Engineer: The target is a DUF2249 domain-containing protein from Aquisalimonas: MAHTVPKSALEHQYTAVLDLRVHDPRERLPLLELTLGALTPGEDLLLVTDAEPERLRGHIHERYAGVYTWEQLESGPVLWRARLLRLSPDNPA

The starting nanobody is: QVQLVETGGGLVQPGGSLRLSCTASGFLDPDDTFTWYRQAPGKQRELVAVILGRTTHTNYTDSVRGRFTISRDNTKNMVYLQMNSLKPEDTAVYYCNVDTDDSWGQGTQVTVSS

A model of the two together, with the target as the first chain:
Amino acid sequence: MAHTVPKSALEHQYTAVLDLRVHDPRERLPLLELTLGALTPGEDLLLVTDAEPERLRGHIHERYAGVYTWEQLESGPVLWRARLLRLSPDNPA
Amino acid sequence: QVQLVETGGGLVQPGGSLRLSCTASGFLDPDDTFTWYRQAPGKQRELVAVILGRTTHTNYTDSVRGRFTISRDNTKNMVYLQMNSLKPEDTAVYYCNVDTDDSWGQGTQVTVSS
Repeated sequence: MAHTVPKSALEHQYTAVLDLRVHDPRERLPLLELTLGALTPGEDLLLVTDAEPERLRGHIHERYAGVYTWEQLESGPVLWRARLLRLSPDNPA
Repeated sequence: QVQLVETGGGLVQPGGSLRLSCTASGFLDPDDTFTWYRQAPGKQRELVAVILGRTTHTNYTDSVRGRFTISRDNTKNMVYLQMNSLKPEDTAVYYCNVDTDDSWGQGTQVTVSS
């Protein structure tokens, strides 16, 4: 069973891919935060969810303003995909 | 399905060290992210450390930062957790997991007691 697309098959090579569909809802935000903290400036994460990630996006915006960007790549109705980019402290955009 | 087996747990005195191993079998994308979790009796399972597949960059929860080191050997499908300066609050069953699979092993018990 291919529960994920191999990272080598993606058009863009993300530093990390986090598919929250397979994780306990109570662990999703902590896992996202832990994984984001492993990124260095200029690196990015593909976040995959099976529902609109409004609460996660809001939390990242509130707690990590200016540290990561959020670019929604796909907005359902089956799959939501977002790119989160770790910004450089010296050139945040 | 990936199968995960944790080993290396045991009884150790405060200040001691242990090295946990996580062996993965089955299909595994070498770029997958691995995470160590732990669960003490009566508590919710919590995150410990993460290692990214492509860059091998790591991160840790604050309670273990500076004492624990996560690492991996992709040629052997192994992930490790070196635990130093162990404290009684580190007592738990430790589990490894991969970011793309919801299968869990039995874990390995770590007990830190004088």

Where do they meet?

Analyst: The binder's Leu47, Val50 and Leu52 cover a helical target patch comprising Pro30, Leu31, Leu34 and Ala38, while its Arg45 forms a salt bridge with target Glu27. Numbering is sequential along each chain. Every structure and outcome here is computed, not measured.

Engineer: What does the mutation N59L do?

Analyst: It is predicted to bind far worse. In CDR2, Asn59 hydrogen-bonds to the backbone of target Leu34 and rests against Leu34, Gly37 and Ala38. With leucine, no reliable binding arrangement emerges. A branched, nonpolar group may suit this exposed backbone poorly.

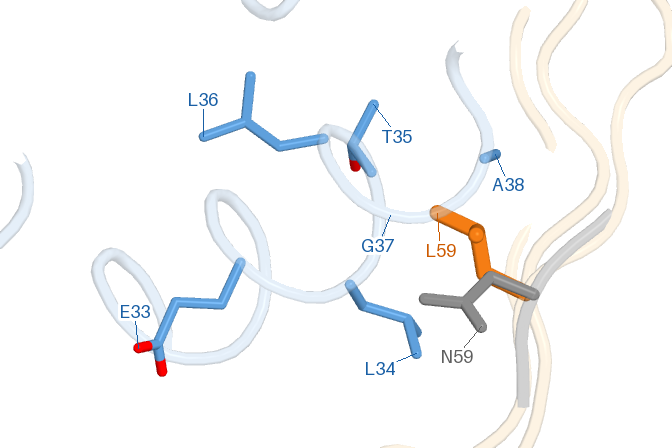
N59L overlaid on the earlier pose near target Leu34 and Ala38, with the old side chain gray, the new orange and the target blue. Only one of the repeated predictions is pictured each time, with dashes for its possible hydrogen bonds; a bond that most other predictions lack is treated as absent in the text.

Engineer: And D31S+D102E?

Analyst: The modelled interaction is about the same. Position 31 in CDR1 gives up its packing and backbone hydrogen bond with target Lys7, and Glu102 in CDR3 only grazes target Val22, where aspartate packed. Those contacts appear dispensable. Ties leave the parent sequence unchanged.

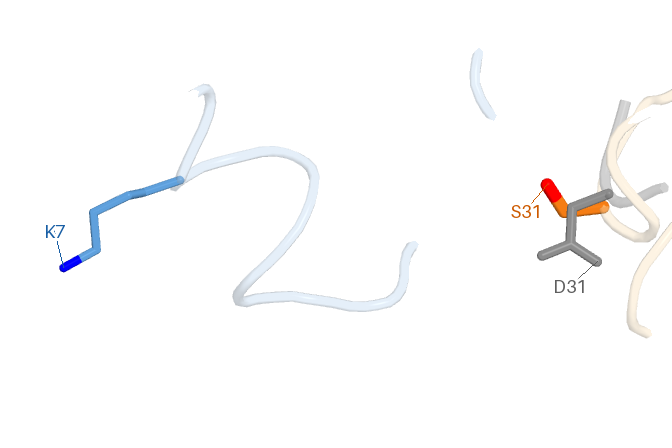
D31S beside target Lys7.

Engineer: How does P30S+T100S fare?

Analyst: It is predicted to be harmless, without a gain. Neither proline nor serine at binder position 30 holds a target contact. In CDR3, serine lacks threonine's methyl group and loses the packing against target Thr4, apparently at little cost.

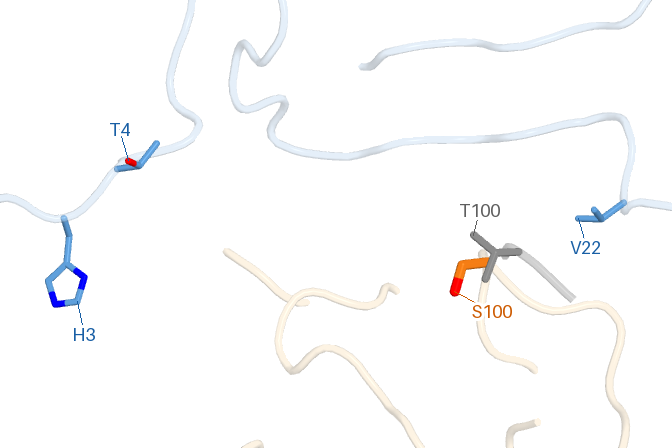
T100S with target His3, Thr4 and Val22.

Engineer: What about D101S?

Analyst: A large predicted loss. Either residue at this CDR3 position merely brushes target Val22. Nearby, binder Asp102 stops packing against Val22, while binder Asp99 gains a hydrogen bond to the backbone of target Asp19. These shifts don't explain so large an effect.

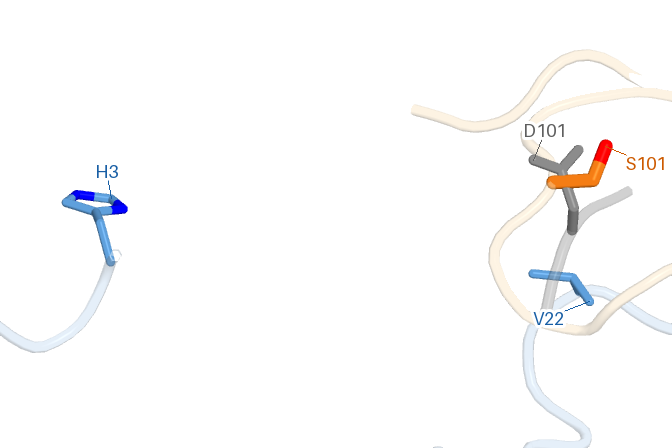
D101S near target His3 and Val22.

Engineer: What happens with N59L+D102L?

Analyst: The modelled interaction gets far weaker. The parent's contacts with the target helix and Val22 give way to an uncertain placement. N59L does this alone, so the trial says little about binder Leu102.

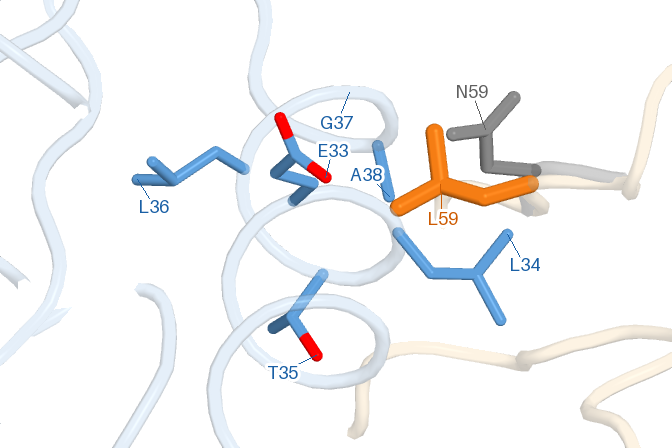
N59L overlaid on the earlier pose, along target Glu33 to Ala38.

Engineer: And T33I?

Analyst: This is predicted to bind better, and it becomes the parent sequence. In CDR1, Thr33 hardly reaches target Lys7 and Ala16, whereas isoleucine packs against Ala16 and Leu18 on a target strand. Replacing a hydroxyl with more hydrocarbon probably makes a closer fit to those nonpolar side chains.

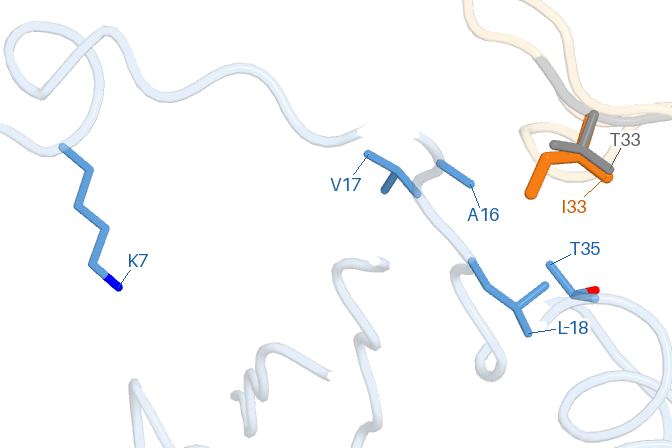
T33I with target Ala16, Leu18 and Thr35.

Engineer: What does D99N do?

Analyst: Predicted binding hardly moves. In this parent, Asp99 of CDR3 packs against target Leu18 and hydrogen-bonds to His23 and the Asp19 backbone. Asparagine bonds to the target's Val17 backbone and, through its own backbone, to His23. One polar arrangement seems to substitute for another.

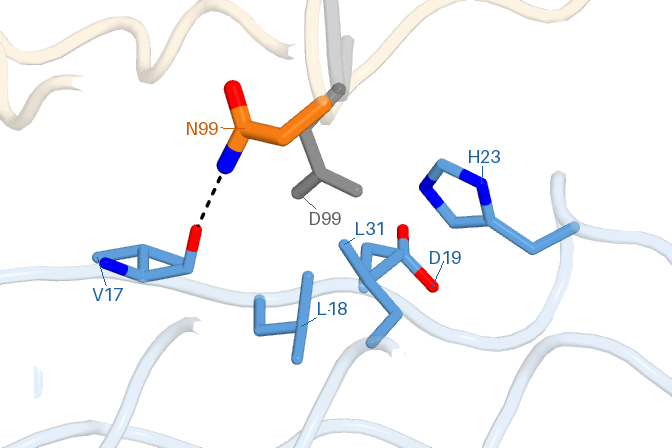
D99N among target Val17, Leu18, Asp19 and His23.

Engineer: How about H57G+T100S?

Analyst: No clear predicted change. Removing the His57 side chain from CDR2 sacrifices packing with target Thr40 and a hydrogen bond to Glu43, leaving a faint touch on Ala38. Binder Ser100 skims target Lys7, and binder Thr55 picks up target Thr15, possibly compensating.

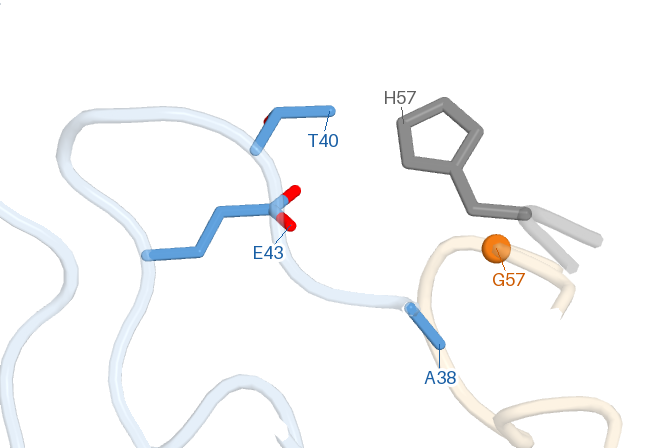
H57G near target Ala38, Thr40 and Glu43.

Engineer: And N59K?

Analyst: It is expected to bind about equally well. Lysine keeps the packing against target Leu34, Gly37 and Ala38 but drops the backbone hydrogen bond. Binder Asp31, Arg54 and Thr61 gain contacts with target Val17, Thr15 and Leu34, respectively. The bond therefore looks replaceable, and a flexible chain with a polar tip may fit where leucine doesn't.

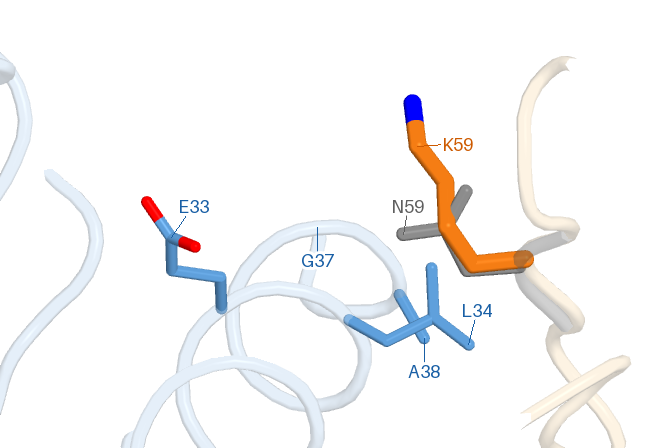
N59K beside target Leu34, Gly37 and Ala38.

Engineer: What comes of I33L+D99Q?

Analyst: Neither a predicted gain nor a loss. Binder Leu33 loses isoleucine's packing against target Ala16 and Leu18, only grazing Val17 and Thr35. Binder Gln99 trades aspartate's hydrogen bonds for one to the target's Val17 backbone, and lies against Leu18 and Asp19. The effects could offset each other, but this trial can't separate them.

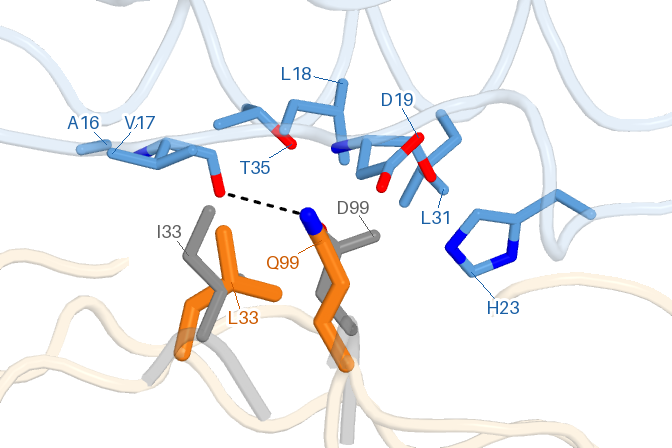
I33L+D99Q along target Ala16 to Asp19.

Engineer: What about V50W+N59W?

Analyst: That is expected to be a much weaker binder. Both original CDR2 residues sit against target Leu34, and the variant has no dependable pose. Two bulky rings may overcrowd the helix surface, though neither can be blamed individually.

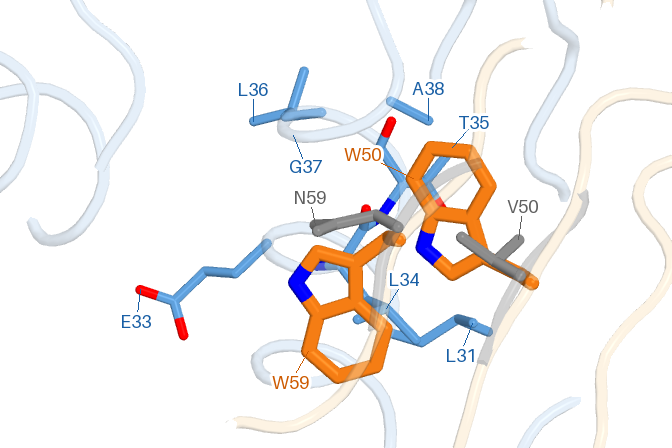
V50W+N59W overlaid on the earlier pose near target Leu31, Leu34 and Ala38.

Engineer: And D102G?

Analyst: The mutation is predicted to be harmless. Binder Asp102 makes only marginal contact with target Val22 in this parent, and so does glycine, suggesting the side chain contributes little.

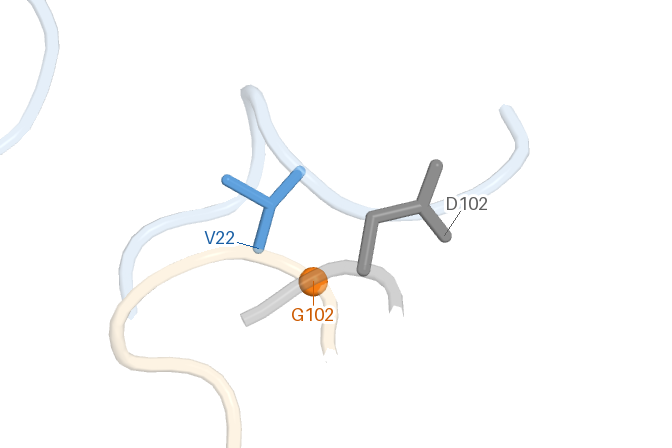
D102G beside target Val22.

Engineer: How does D31T+R54L do?

Analyst: The modelled interaction gets stronger, and both mutations join T33I in the parent sequence. Binder Asp31 had no stable contact, but Thr31 packs against target Ala16 and Val17 and forms a backbone-to-backbone hydrogen bond with Val17. In CDR2, Leu54 settles onto target Thr15, where arginine only brushed Gln13 and Thr15. Uncharged residues may let both loops lie closer to this stretch, but the credit belongs to the pair.

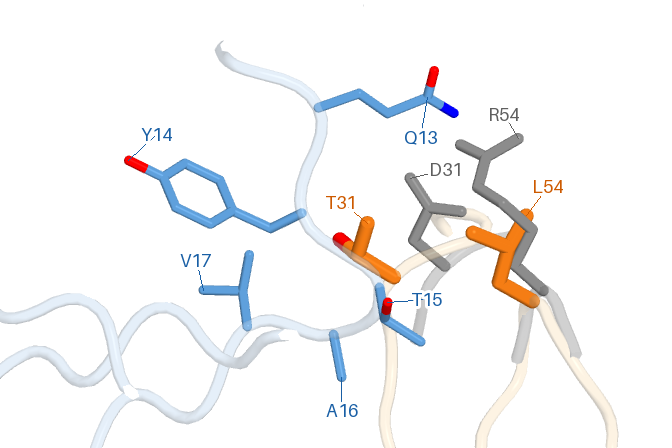
D31T+R54L along target Gln13 to Val17.

Engineer: What does T58R+D99N give?

Analyst: A predicted loss. Position 58 in CDR2 scarcely touches the target either way. Binder Asn99 keeps target Leu18, hydrogen-bonds to His23, and bonds to the backbone of Val17 instead of Asp19. Binder Leu54 also loses target Thr15, which may matter. D99N was neutral earlier, so the cause could be Arg58 or the changed parent.

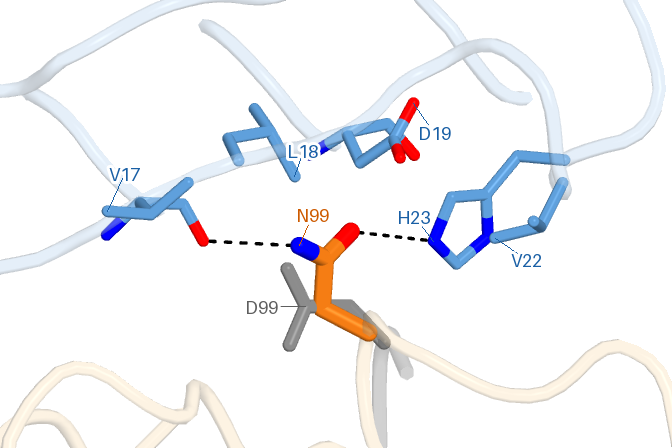
D99N with target Val17, Leu18, Asp19 and His23.

Engineer: And V50W+D99M?

Analyst: It is predicted to bind far worse. The parent's Val50 contacts target Leu34, and its Asp99 engages target Leu18, Asp19 and His23, but the variant can't be placed with confidence. Tryptophan may be too large, and methionine's side chain can't reproduce aspartate's hydrogen bonding. Either could be responsible.

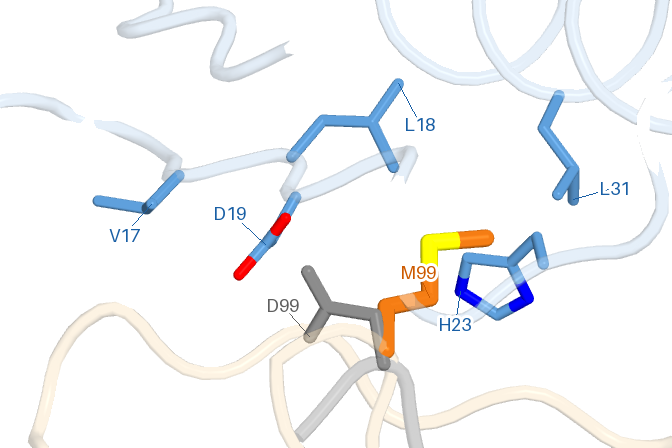
D99M near target Leu18, Asp19 and His23.

Engineer: What about H57G alone?

Analyst: The modelled interaction holds roughly steady. Contacts with target Thr40 and Glu43 again disappear, leaving glycine just within reach of Ala38. Histidine's hydrogen bond seems to add little, perhaps because water can satisfy the same groups.

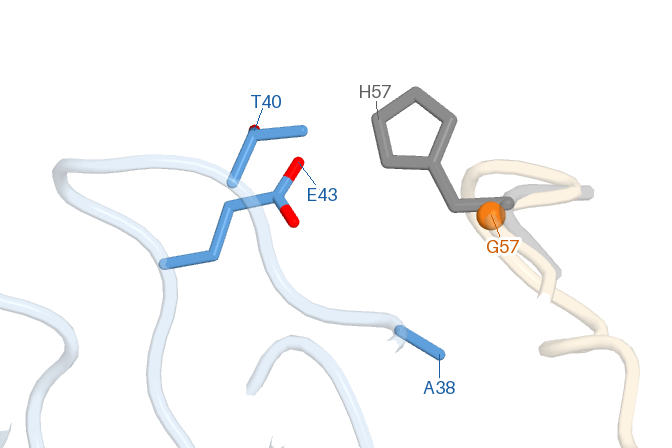
H57G with target Ala38, Thr40 and Glu43.

Engineer: And T31N+D99E?

Analyst: Together they are predicted to be harmful. Binder Asn31 keeps its packing and backbone bond with target Val17 but loses Ala16. The longer Glu99 packs against target Leu18 and Leu31 and hydrogen-bonds to His23, but loses the Asp19 backbone bond. Those losses may outweigh the gains, which include binder Asp102 packing against target Val22.

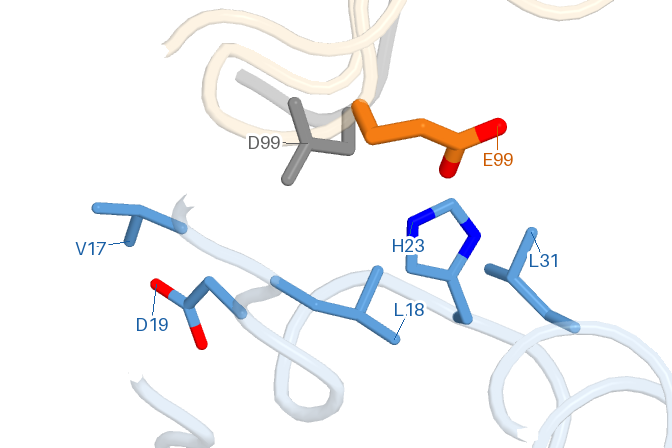
D99E among target Leu18, Asp19, His23 and Leu31.

Engineer: Which design comes out best overall?

Analyst: The one carrying D31T+T33I+R54L, which has a confidently modelled interface and is predicted to bind better than the start: QVQLVETGGGLVQPGGSLRLSCTASGFLDPTDIFTWYRQAPGKQRELVAVILGLTTHTNYTDSVRGRFTISRDNTKNMVYLQMNSLKPEDTAVYYCNVDTDDSWGQGTQVTVSS

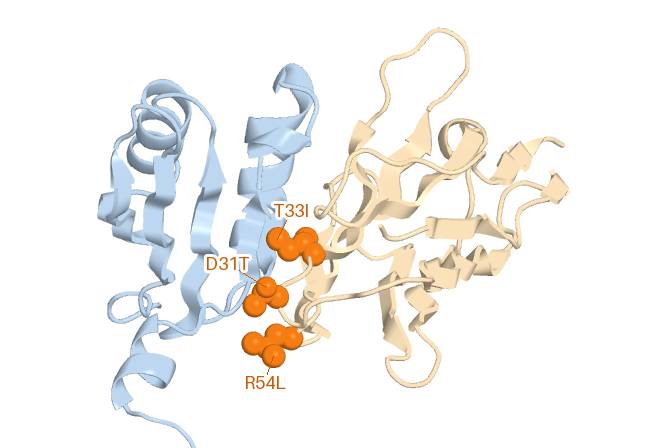
The final complex, with the target pale blue, the binder pale orange and the D31T+T33I+R54L side chains as orange spheres.

Engineer: So what does this target want from a binder?

Analyst: The predictions favor covering two surfaces. Along target Thr15 to Leu18, they favor a nonpolar Ile33 in the binder, plus the uncharged pair Thr31 and Leu54, with backbone pairing to target Val17. A short, polar Asp99 links the binder to the target's Asp19 backbone, and no variant replacing it improves the prediction.

Over the target helix, the best model retains the binder's hydrophobic Leu47, Val50 and Leu52 and its Arg45 salt bridge, although only position 50 among these is varied. Binder position 59 accepts asparagine or lysine, both polar at the tip, while positions 57 and 102 tolerate losing their side chains.

The predictions argue against leucine at binder position 59 and serine at 101. Tryptophan at 50 or 59 also looks risky, though that evidence comes only from paired mutations.